# Worked Questions on a Minibinder for a Ferredoxin-Type Protein

The target is a 4Fe-4S ferredoxin-type domain-containing protein from Dehalococcoidia.

Target sequence: MKEIINDTKDRCSLCKKCVGVCRKTVGREAISYVEDENGNGSIIFDFDKCVVCGSCAYICADNAIIIEDIGDTRVMVTPSGRKEFKLKQCTKCGYYWAPEQQIKFMSEQADLPLSAFELCPDCR

Starting binder sequence: GFKEWLKRILAAAKDEEKLEEVLEEAWEELGEEAYVVFENAIMLLQVLGEPGAVKTVKSFIRRKKQ

Structure prediction before any mutation:
């Protein structure tokens, strides 16, 4: 039996490393820290701003950012919710290998055309 | 920043000694956040067909995690 995990709030120590790496290192503001009126903190993901680079998962010591590929979808589960991102299909072998949002972001960062990302690493 | 580190890594892709220097500089400046740069650089190096550079970056990550 497979259970759908909708968030990882229980794992998160609120260390804010993910907020820092997303804003300062990657240059996105997809992750924020907020406090309620009683001083209770939360880590909030704005998935519309996310480029699925995986940076927050790499830095998280609590394993509170889970990234898995299921079929044609990359699933991200975070302290504030779950999001599915569409994977690019390799035009040669048909495997789903990288999120479309990540490809767009990396194309911009490296000044490469989107056509450079048509093939997965194994087909190059 | 992230973009500048990625560009420096790509520019050094064909020169193992220069690449090692860039990776060490990133490690010294960013500490563990450098892993973010390194993992994303691997994607670009694979797209560009630089398997030697991919091996170098992966080896560097392993050495720092020890």
């Amino acid at each position: 039996m497979k259970e759908i995990i909708n968030d990882t709030k229980d794992r998160c120590s609120l260390c804010k490393k993910c907020v820092g790496v997303c804003r300062k290192t990657v240059g996105r503001e997809a992750i924020s820290y907020v406090e309620d009126e009683n001083g209770n903190g939360s880590i909030i993901f704005d998935f519309d701003k996310c480029v699925v680079c995986g940076s927050c998962a790499y830095i998280c010591a609590d394993n509170a950012i889970i990234i898995e590929d299921i079929g044609d979808t990359r699933v991200m589960v975070t302290p504030s919710g779950r999001k599915e991102f569409k994977l690019k299909q390799c035009t040669k072998c048909g495997y789903y290998w990288a999120p479309e949002q990540q490809i767009k972001f990396m194309s911009e960062q490296a000044d490469l055309p989107l056509s450079a990302f048509e093939l997965c690493p194994d087909c190059r | 920043g992230f973009k500048e580190w990625l560009k420096r890594i790509l520019a050094a892709a064909k020169d193992e000694e220069k690449l090692e220097e860039v990776l060490e500089e990133a490690w010294e400046e960013l500490g563990e956040e450098a892993y973010v740069v390194f993992e994303n650089a691997i994607m670009l190096l694979q797209v560009l067909g630089e398997p030697g550079a991919v091996k170098t970056v992966k080896s560097f990550i392993r050495r720092k995690k020890q």

Every structure here, and every gain, loss or null effect, is a computed estimate, not a measurement.

1. Helix 1 and helix 3 of the binder are edited together, K3→E and M43→I. How does the pair compare with the starting design, the first parent?
Result: The pair is predicted to be harmful, and the parent stays. In the parent, K3 packs against target Q109, while M43 sits against target W97, Q102 and F117. With both edits the model finds no reliable placement for the binder, so no new contacts can be read. K3→E reverses a charge near acidic target residues, which may contribute, but the two edits are not separated.

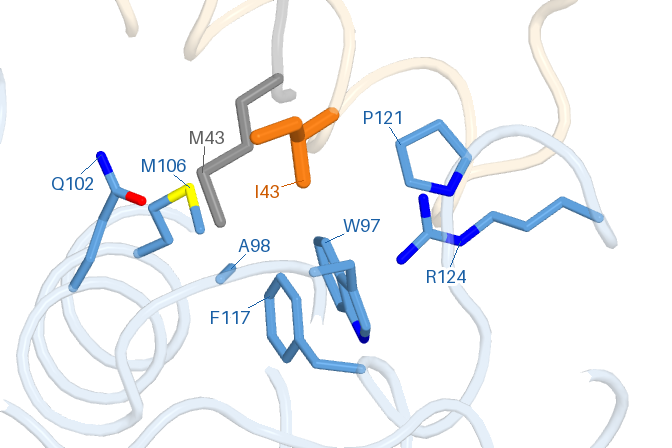
Close-up of M43→I, with the old side chain gray, the new one orange, and target residues including W97, Q102 and F117 blue. The close-ups each come from a single predicted structure, whose polar contacts are dashed; a bond that most other predictions lack is treated as absent in the text.

2. What if K3 becomes an aromatic residue, K3→Y, while E32→S shortens a side chain in helix 3?
Result: The modelled interaction gets weaker, so the parent is unchanged. K3 lies on target Q109, and E32 makes only slight contact with target I59. The edited complex has no dependable pose. Losing the lysine's positive charge is a possible reason, though E32→S came along with it.

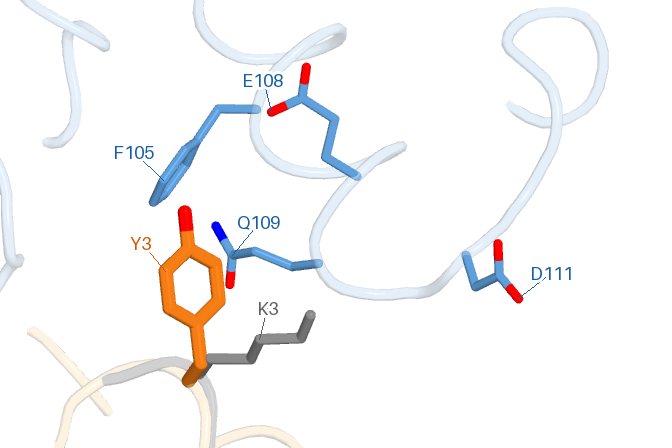
Close-up of K3→Y, with target residues F105, E108, Q109 and D111.

3. L44 is in helix 3. Does a much larger side chain, L44→W, suit its place?
Result: This edit, tried alone, is predicted to diminish binding, and L44 is kept. The leucine packs against target M106, A110 and F117, a mostly hydrophobic group. Tryptophan is hydrophobic too, so bulk is the likelier problem. That is an inference, since the model gives no trustworthy arrangement to inspect.

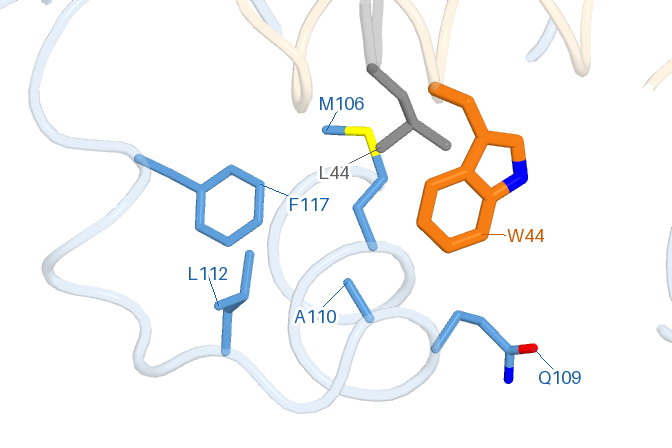
Close-up of L44→W, with target residues including M106, A110 and F117.

4. Position 3 can be tested by itself. What does K3→V do?
Result: It is predicted to be harmful, and the parent keeps its lysine. Here nothing else changes, so the loss belongs to this edit. Valine is shorter than lysine and uncharged, so it probably serves less well beside target Q109 and the acidic residues near it. The model cannot place the variant with confidence.

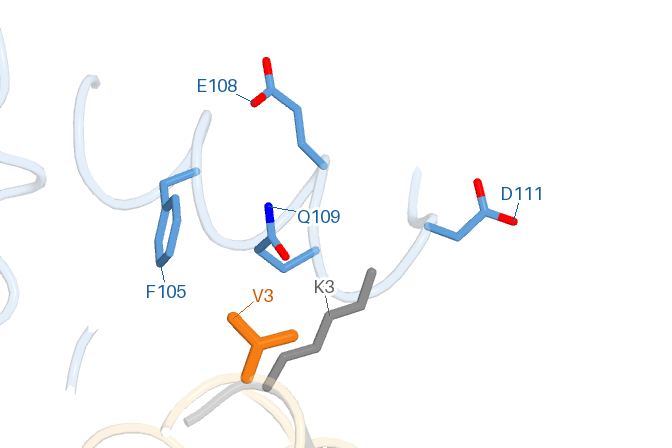
Close-up of K3→V, with target residues F105, E108, Q109 and D111.

5. Now F2→V trims an aromatic residue in helix 1 while V36→Q puts a polar one in helix 3. What is the combined effect?
Result: The pair is predicted to be harmless, with no clear gain, so neither edit is carried forward. The binder shifts on the target. F2 had packed on target T25, V26 and F105, with a backbone-to-backbone hydrogen bond to T25; V2 only grazes Q109. V36 had packed on target V21 and S55; Q36 lightly meets K24, T25, V26 and G27. Binder E33 loses its hydrogen bond to T25, and M43 leaves W97 but packs on V51. Binder L6 gains packing on Q109, and E39 trades Y58 for T25. Gains and losses may roughly cancel.

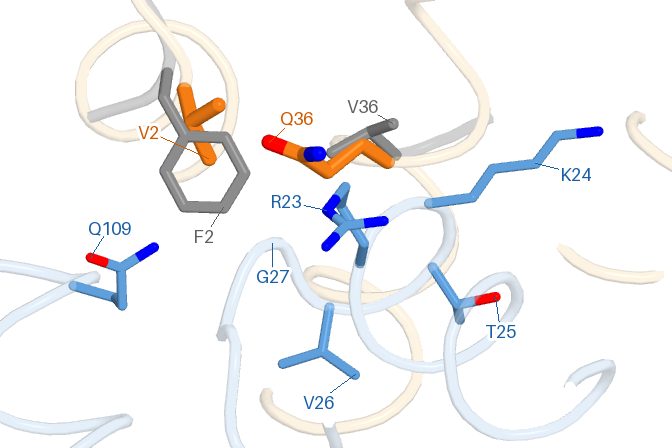
Close-up of V36→Q and F2→V, the old binder laid onto the new pose, with target residues including T25, V26 and Q109.

6. K3→I is paired with E32→R, which reverses a charge in helix 3. Is the parent improved?
Result: No, binding is predicted to diminish, and the parent stands. K3 again gives up its charge beside target Q109, a plausible cause. E32 had only a faint contact with target I59, but its part in the loss cannot be ruled out. No pose is reliable enough to show what replaces the old contacts.

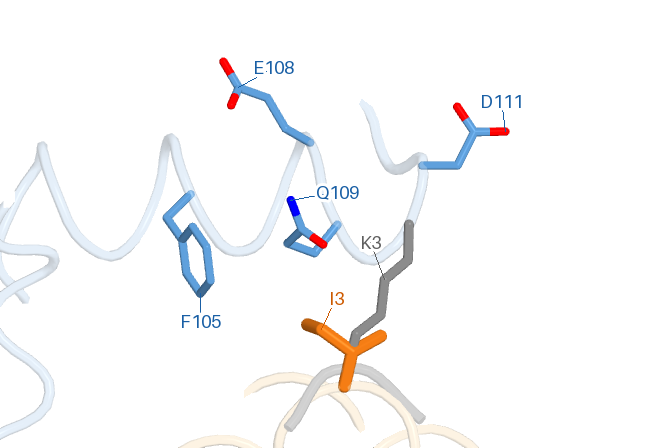
Close-up of K3→I, with target residues F105, E108, Q109 and D111.

7. E39 is in helix 3. What follows from swapping its negative charge for a positive one, E39→R?
Result: The edit is predicted to boost binding by a large margin, and E39→R joins the parent. Both E39 and R39 pack on target Y58. Around them, binder Y35 now also packs on Y58, and binder K65 forms a hydrogen bond to it. A long, positively charged side chain may simply suit the tyrosine's aromatic face better than a shorter acidic one.

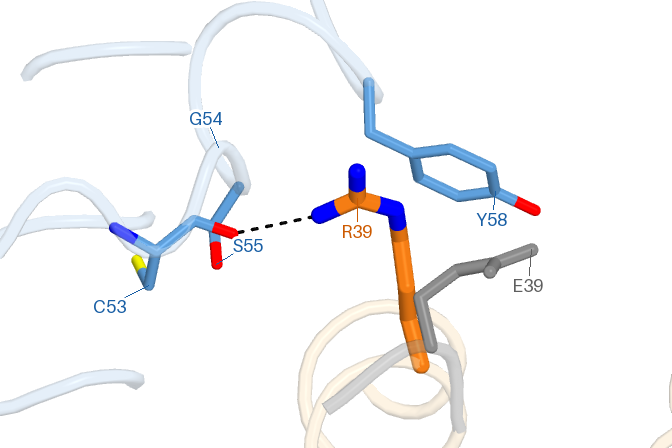
Close-up of E39→R, with target residues C53, G54, S55 and Y58.

8. With R39 in place, K3→Y is tried again, this time alone. Does the new parent tolerate it?
Result: It is predicted to be strongly harmful, and K3 remains. The parent's lysine packs on target Q109, while the tyrosine variant yields no settled pose. Tyrosine can pack, but it lacks lysine's positive charge, which fits the other losses seen at this position.

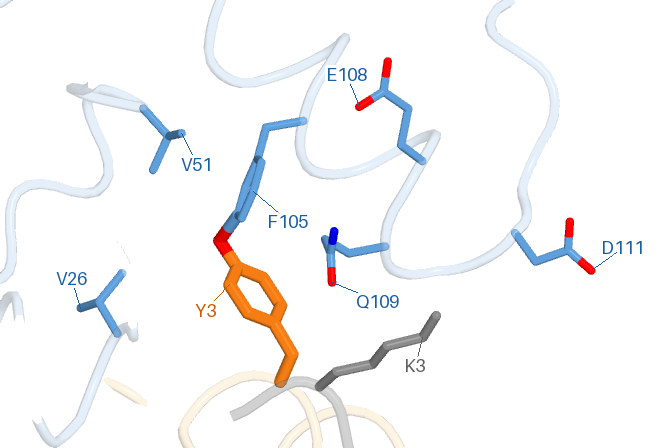
Close-up of K3→Y, with target residues including E108, Q109 and D111.

9. K65 is in helix 4, near the binder's end. Can an aromatic side chain take over, K65→Y?
Result: The modelled interaction becomes much weaker, and the edit is dropped. K65 hydrogen-bonds to target Y58 in the parent. Tyrosine could also form hydrogen bonds, so the loss more likely reflects its missing charge or its different shape. The model offers no firm pose to decide between them.

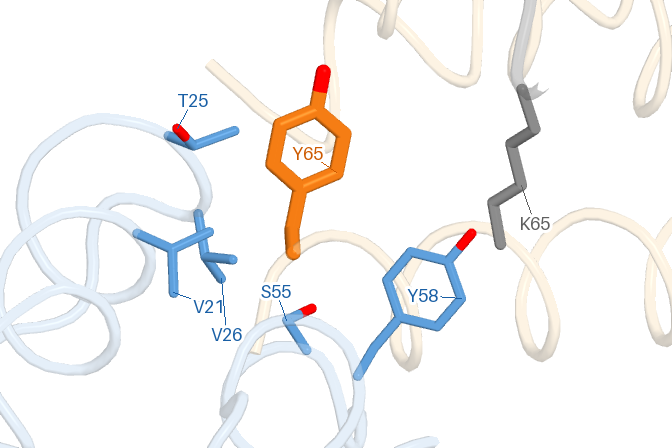
Close-up of K65→Y, the variant laid onto the earlier design's pose, with target residues including S55 and Y58.

10. L6→Y enlarges a helix 1 residue, and L48→V trims one in helix 3. What happens when both are made?
Result: Together they are predicted to be strongly harmful, and the parent is kept. L6 makes only light contact with target M106 and Q109, whereas L48 packs on target L112. Too much bulk at 6, too little at 48, or both could be to blame. The pair leaves no credible pose, and nothing here separates the two.

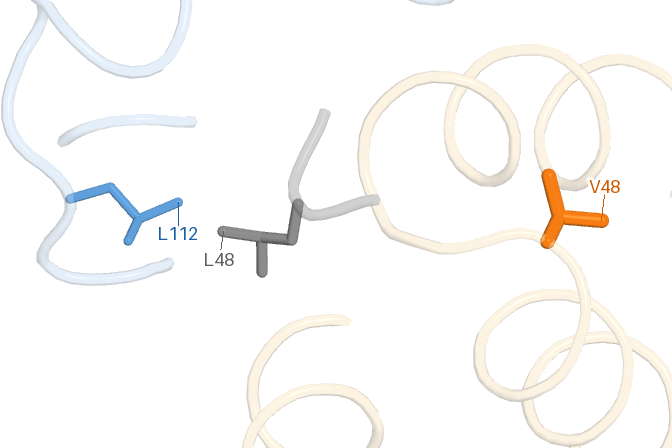
Close-up of L48→V, the variant laid onto the earlier design's pose, with target residue L112.

11. Two valines in helix 3 become polar or charged: V36→N and V47→D. How does the design fare?
Result: Binding is predicted to drop sharply, so both valines stay. V36 packs on target V21, T25 and S55. V47 packs on W97, A116 and F117, and its backbone hydrogen-bonds to R124. Putting a negative charge among those hydrophobic neighbors is a likely cost, but the asparagine may share the blame. The complex is not confidently modelled.

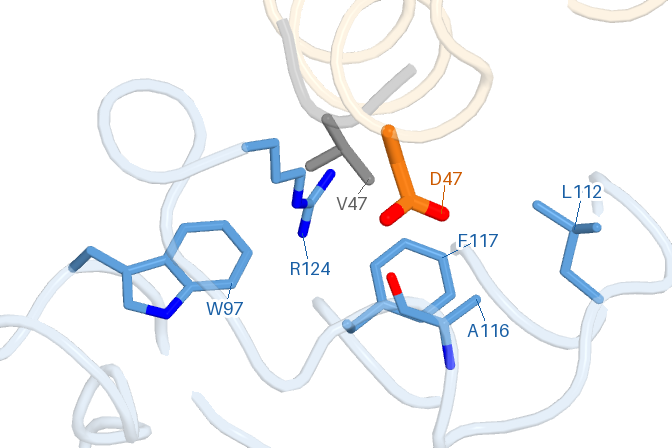
Close-up of V47→D, with target residues including W97, A116, F117 and R124.

12. K3→I returns, now with V36→A, a smaller side chain in helix 3. What does the model show?
Result: The pair is predicted to be far worse than the parent, which is unchanged. This time there is a pose to read. I3 still packs on target Q109, but A36 only brushes V21, T25, V26 and S55. Binder K7 loses its packing and salt bridge with target D111, and F2 no longer packs on Q109. New packing of binder E33 on V21 and V47 on R124 does not make up for this. The lost salt bridge is a plausible reason, though it cannot be assigned to either edit.

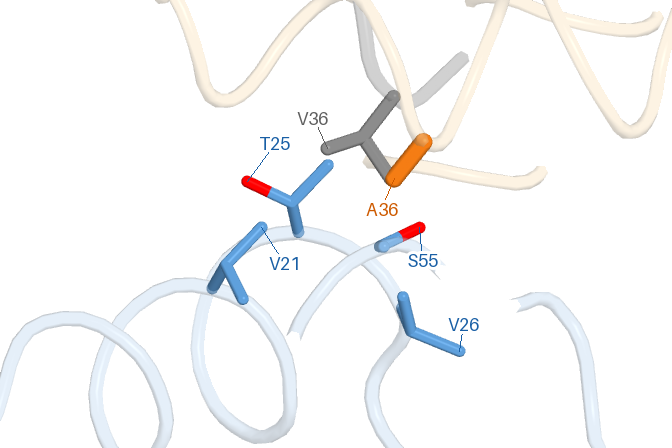
Close-up of V36→A, with target residues V21, T25, V26 and S55.

13. V37, next door in helix 3, is trimmed alone: V37→A. Does so small a change matter?
Result: It is predicted to be strongly harmful, and V37 stays. The contacts do not explain this, because V37 only lightly touches target T25. No reliable pose comes with the variant, so the cause remains open.

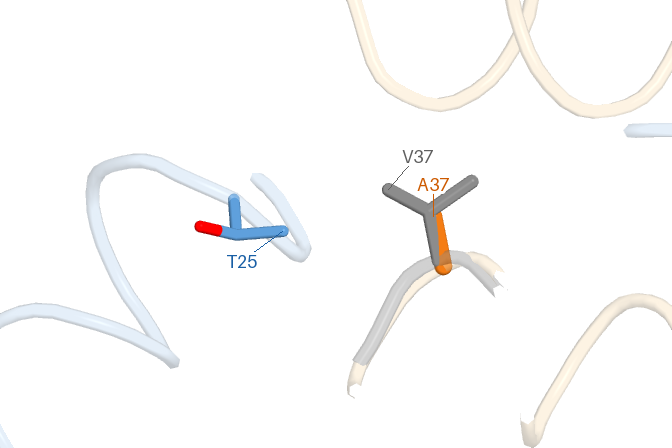
Close-up of V37→A, with target residue T25.

14. Position 43 gets an aromatic side chain, M43→F. Is that a good exchange?
Result: The edit is predicted to be very helpful, and F43 joins R39 in the parent. M43 packs on target W97, Q102, M106 and F117; F43 keeps all four and adds A98. Binder K7 loses packing on D111, and V47 loses packing on A116, without cancelling the gain. An aromatic ring probably suits a site lined by a tryptophan and a phenylalanine.

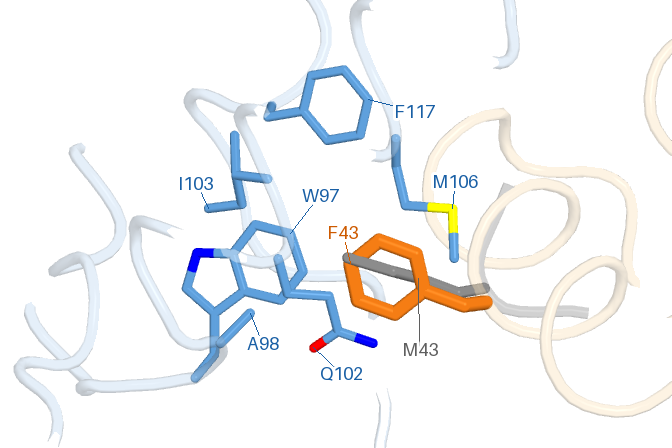
Close-up of M43→F, with target residues including W97, A98, Q102, M106 and F117.

15. L6→I reshapes a helix 1 side chain, and Y35→F removes a hydroxyl in helix 3. What do they do together?
Result: The modelled interaction gets stronger, and both edits enter the parent. Their own contacts hardly change: residue 6 still grazes target Q109, and residue 35 still packs on Y58. Elsewhere, the side chain of binder K3 gains a hydrogen bond to the backbone of E108, and L10 packs on A110. Those gains may account for the improvement, but the credit cannot be divided between the edits.

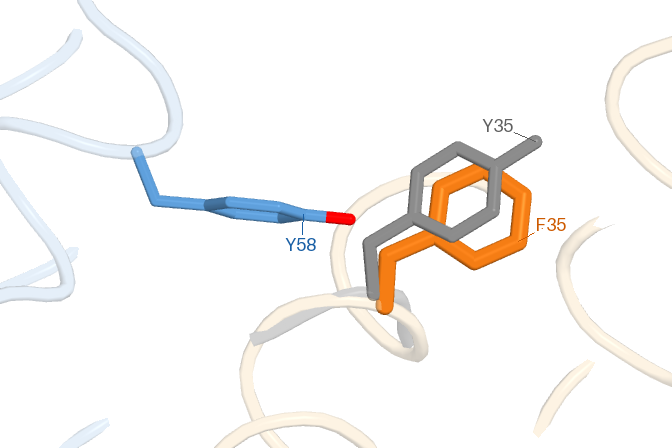
Close-up of Y35→F, with target residue Y58.

16. K65→R keeps the positive charge in helix 4 but changes the side chain carrying it. Does this matter?
Result: The edit is predicted to be harmless, and as it brings no gain, the parent keeps K65. Lysine and arginine both hydrogen-bond to target Y58. Their shared charge and hydrogen-bonding ability probably explain the match.

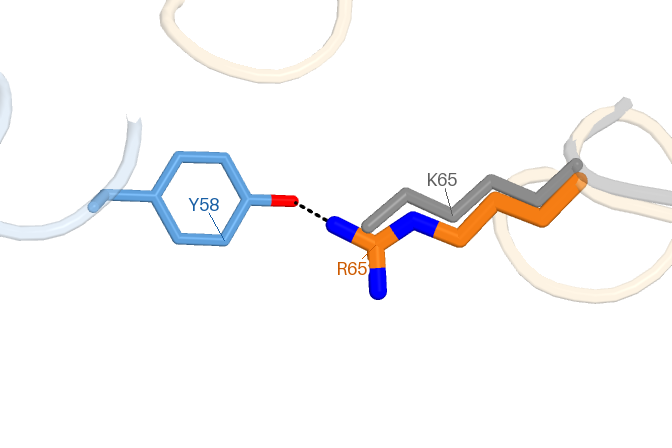
Close-up of K65→R, with target residue Y58.

17. Q46, in helix 3, can be given a negative charge with little change in size, Q46→E. What is the effect?
Result: Essentially none is predicted, and the parent keeps Q46. Either residue packs on target P121. Proline's side chain is uncharged, so the new charge probably finds little there to attract or repel it.

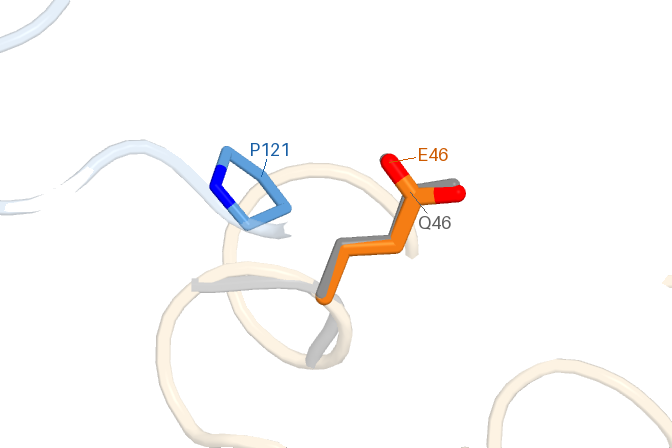
Close-up of Q46→E, with target residue P121.

The best design overall is therefore the parent carrying E39→R, M43→F, L6→I and Y35→F. It is predicted to bind far better than the starting design.

Final binder sequence: GFKEWIKRILAAAKDEEKLEEVLEEAWEELGEEAFVVFRNAIFLLQVLGEPGAVKTVKSFIRRKKQ

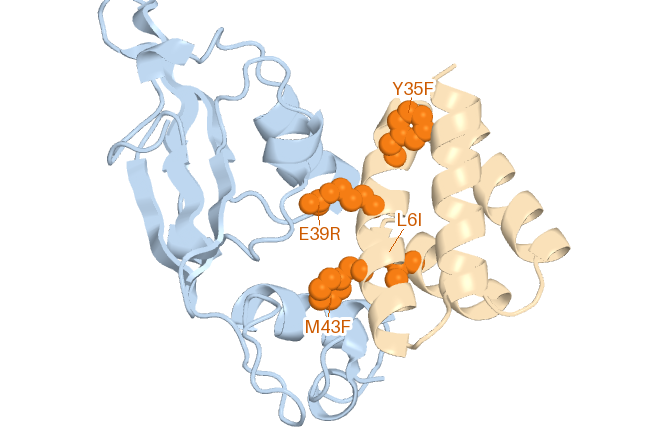
The whole final complex, target pale blue and binder pale orange, with the side chains that differ from the start shown as orange spheres.

What does this target want from a binder? The predictions favor helix 3 as the main contact surface, supported by helix 1 and by K65 in helix 4. At position 43 they favor a large aromatic side chain, set among target W97, A98, Q102, M106 and F117. Position 44 favors leucine against M106, A110 and F117, and tryptophan there is best avoided.

Around target Y58, the predictions favor arginine at 39 and a positive charge at 65, where lysine and arginine do equally well and tyrosine does not. An aromatic residue at 35 also packs on Y58; phenylalanine was adopted there, but only alongside L6→I.

In helix 1, lysine is favored at 3. In the final model it reaches E108, Q109 and D111, and K7 forms a salt bridge with D111. Every replacement tried at 3 came out worse, including valine and tyrosine on their own, so giving up that positive charge looks unwise.

Other lessons are less certain. Valines at 36 and 47 and leucine at 48 sit well against the target, but their replacements were tested only in pairs, and one pair containing V36→Q was neutral. V37 is worth keeping even though its contacts do not show why. Position 46 is forgiving: glutamine and glutamate are predicted to serve equally well against P121.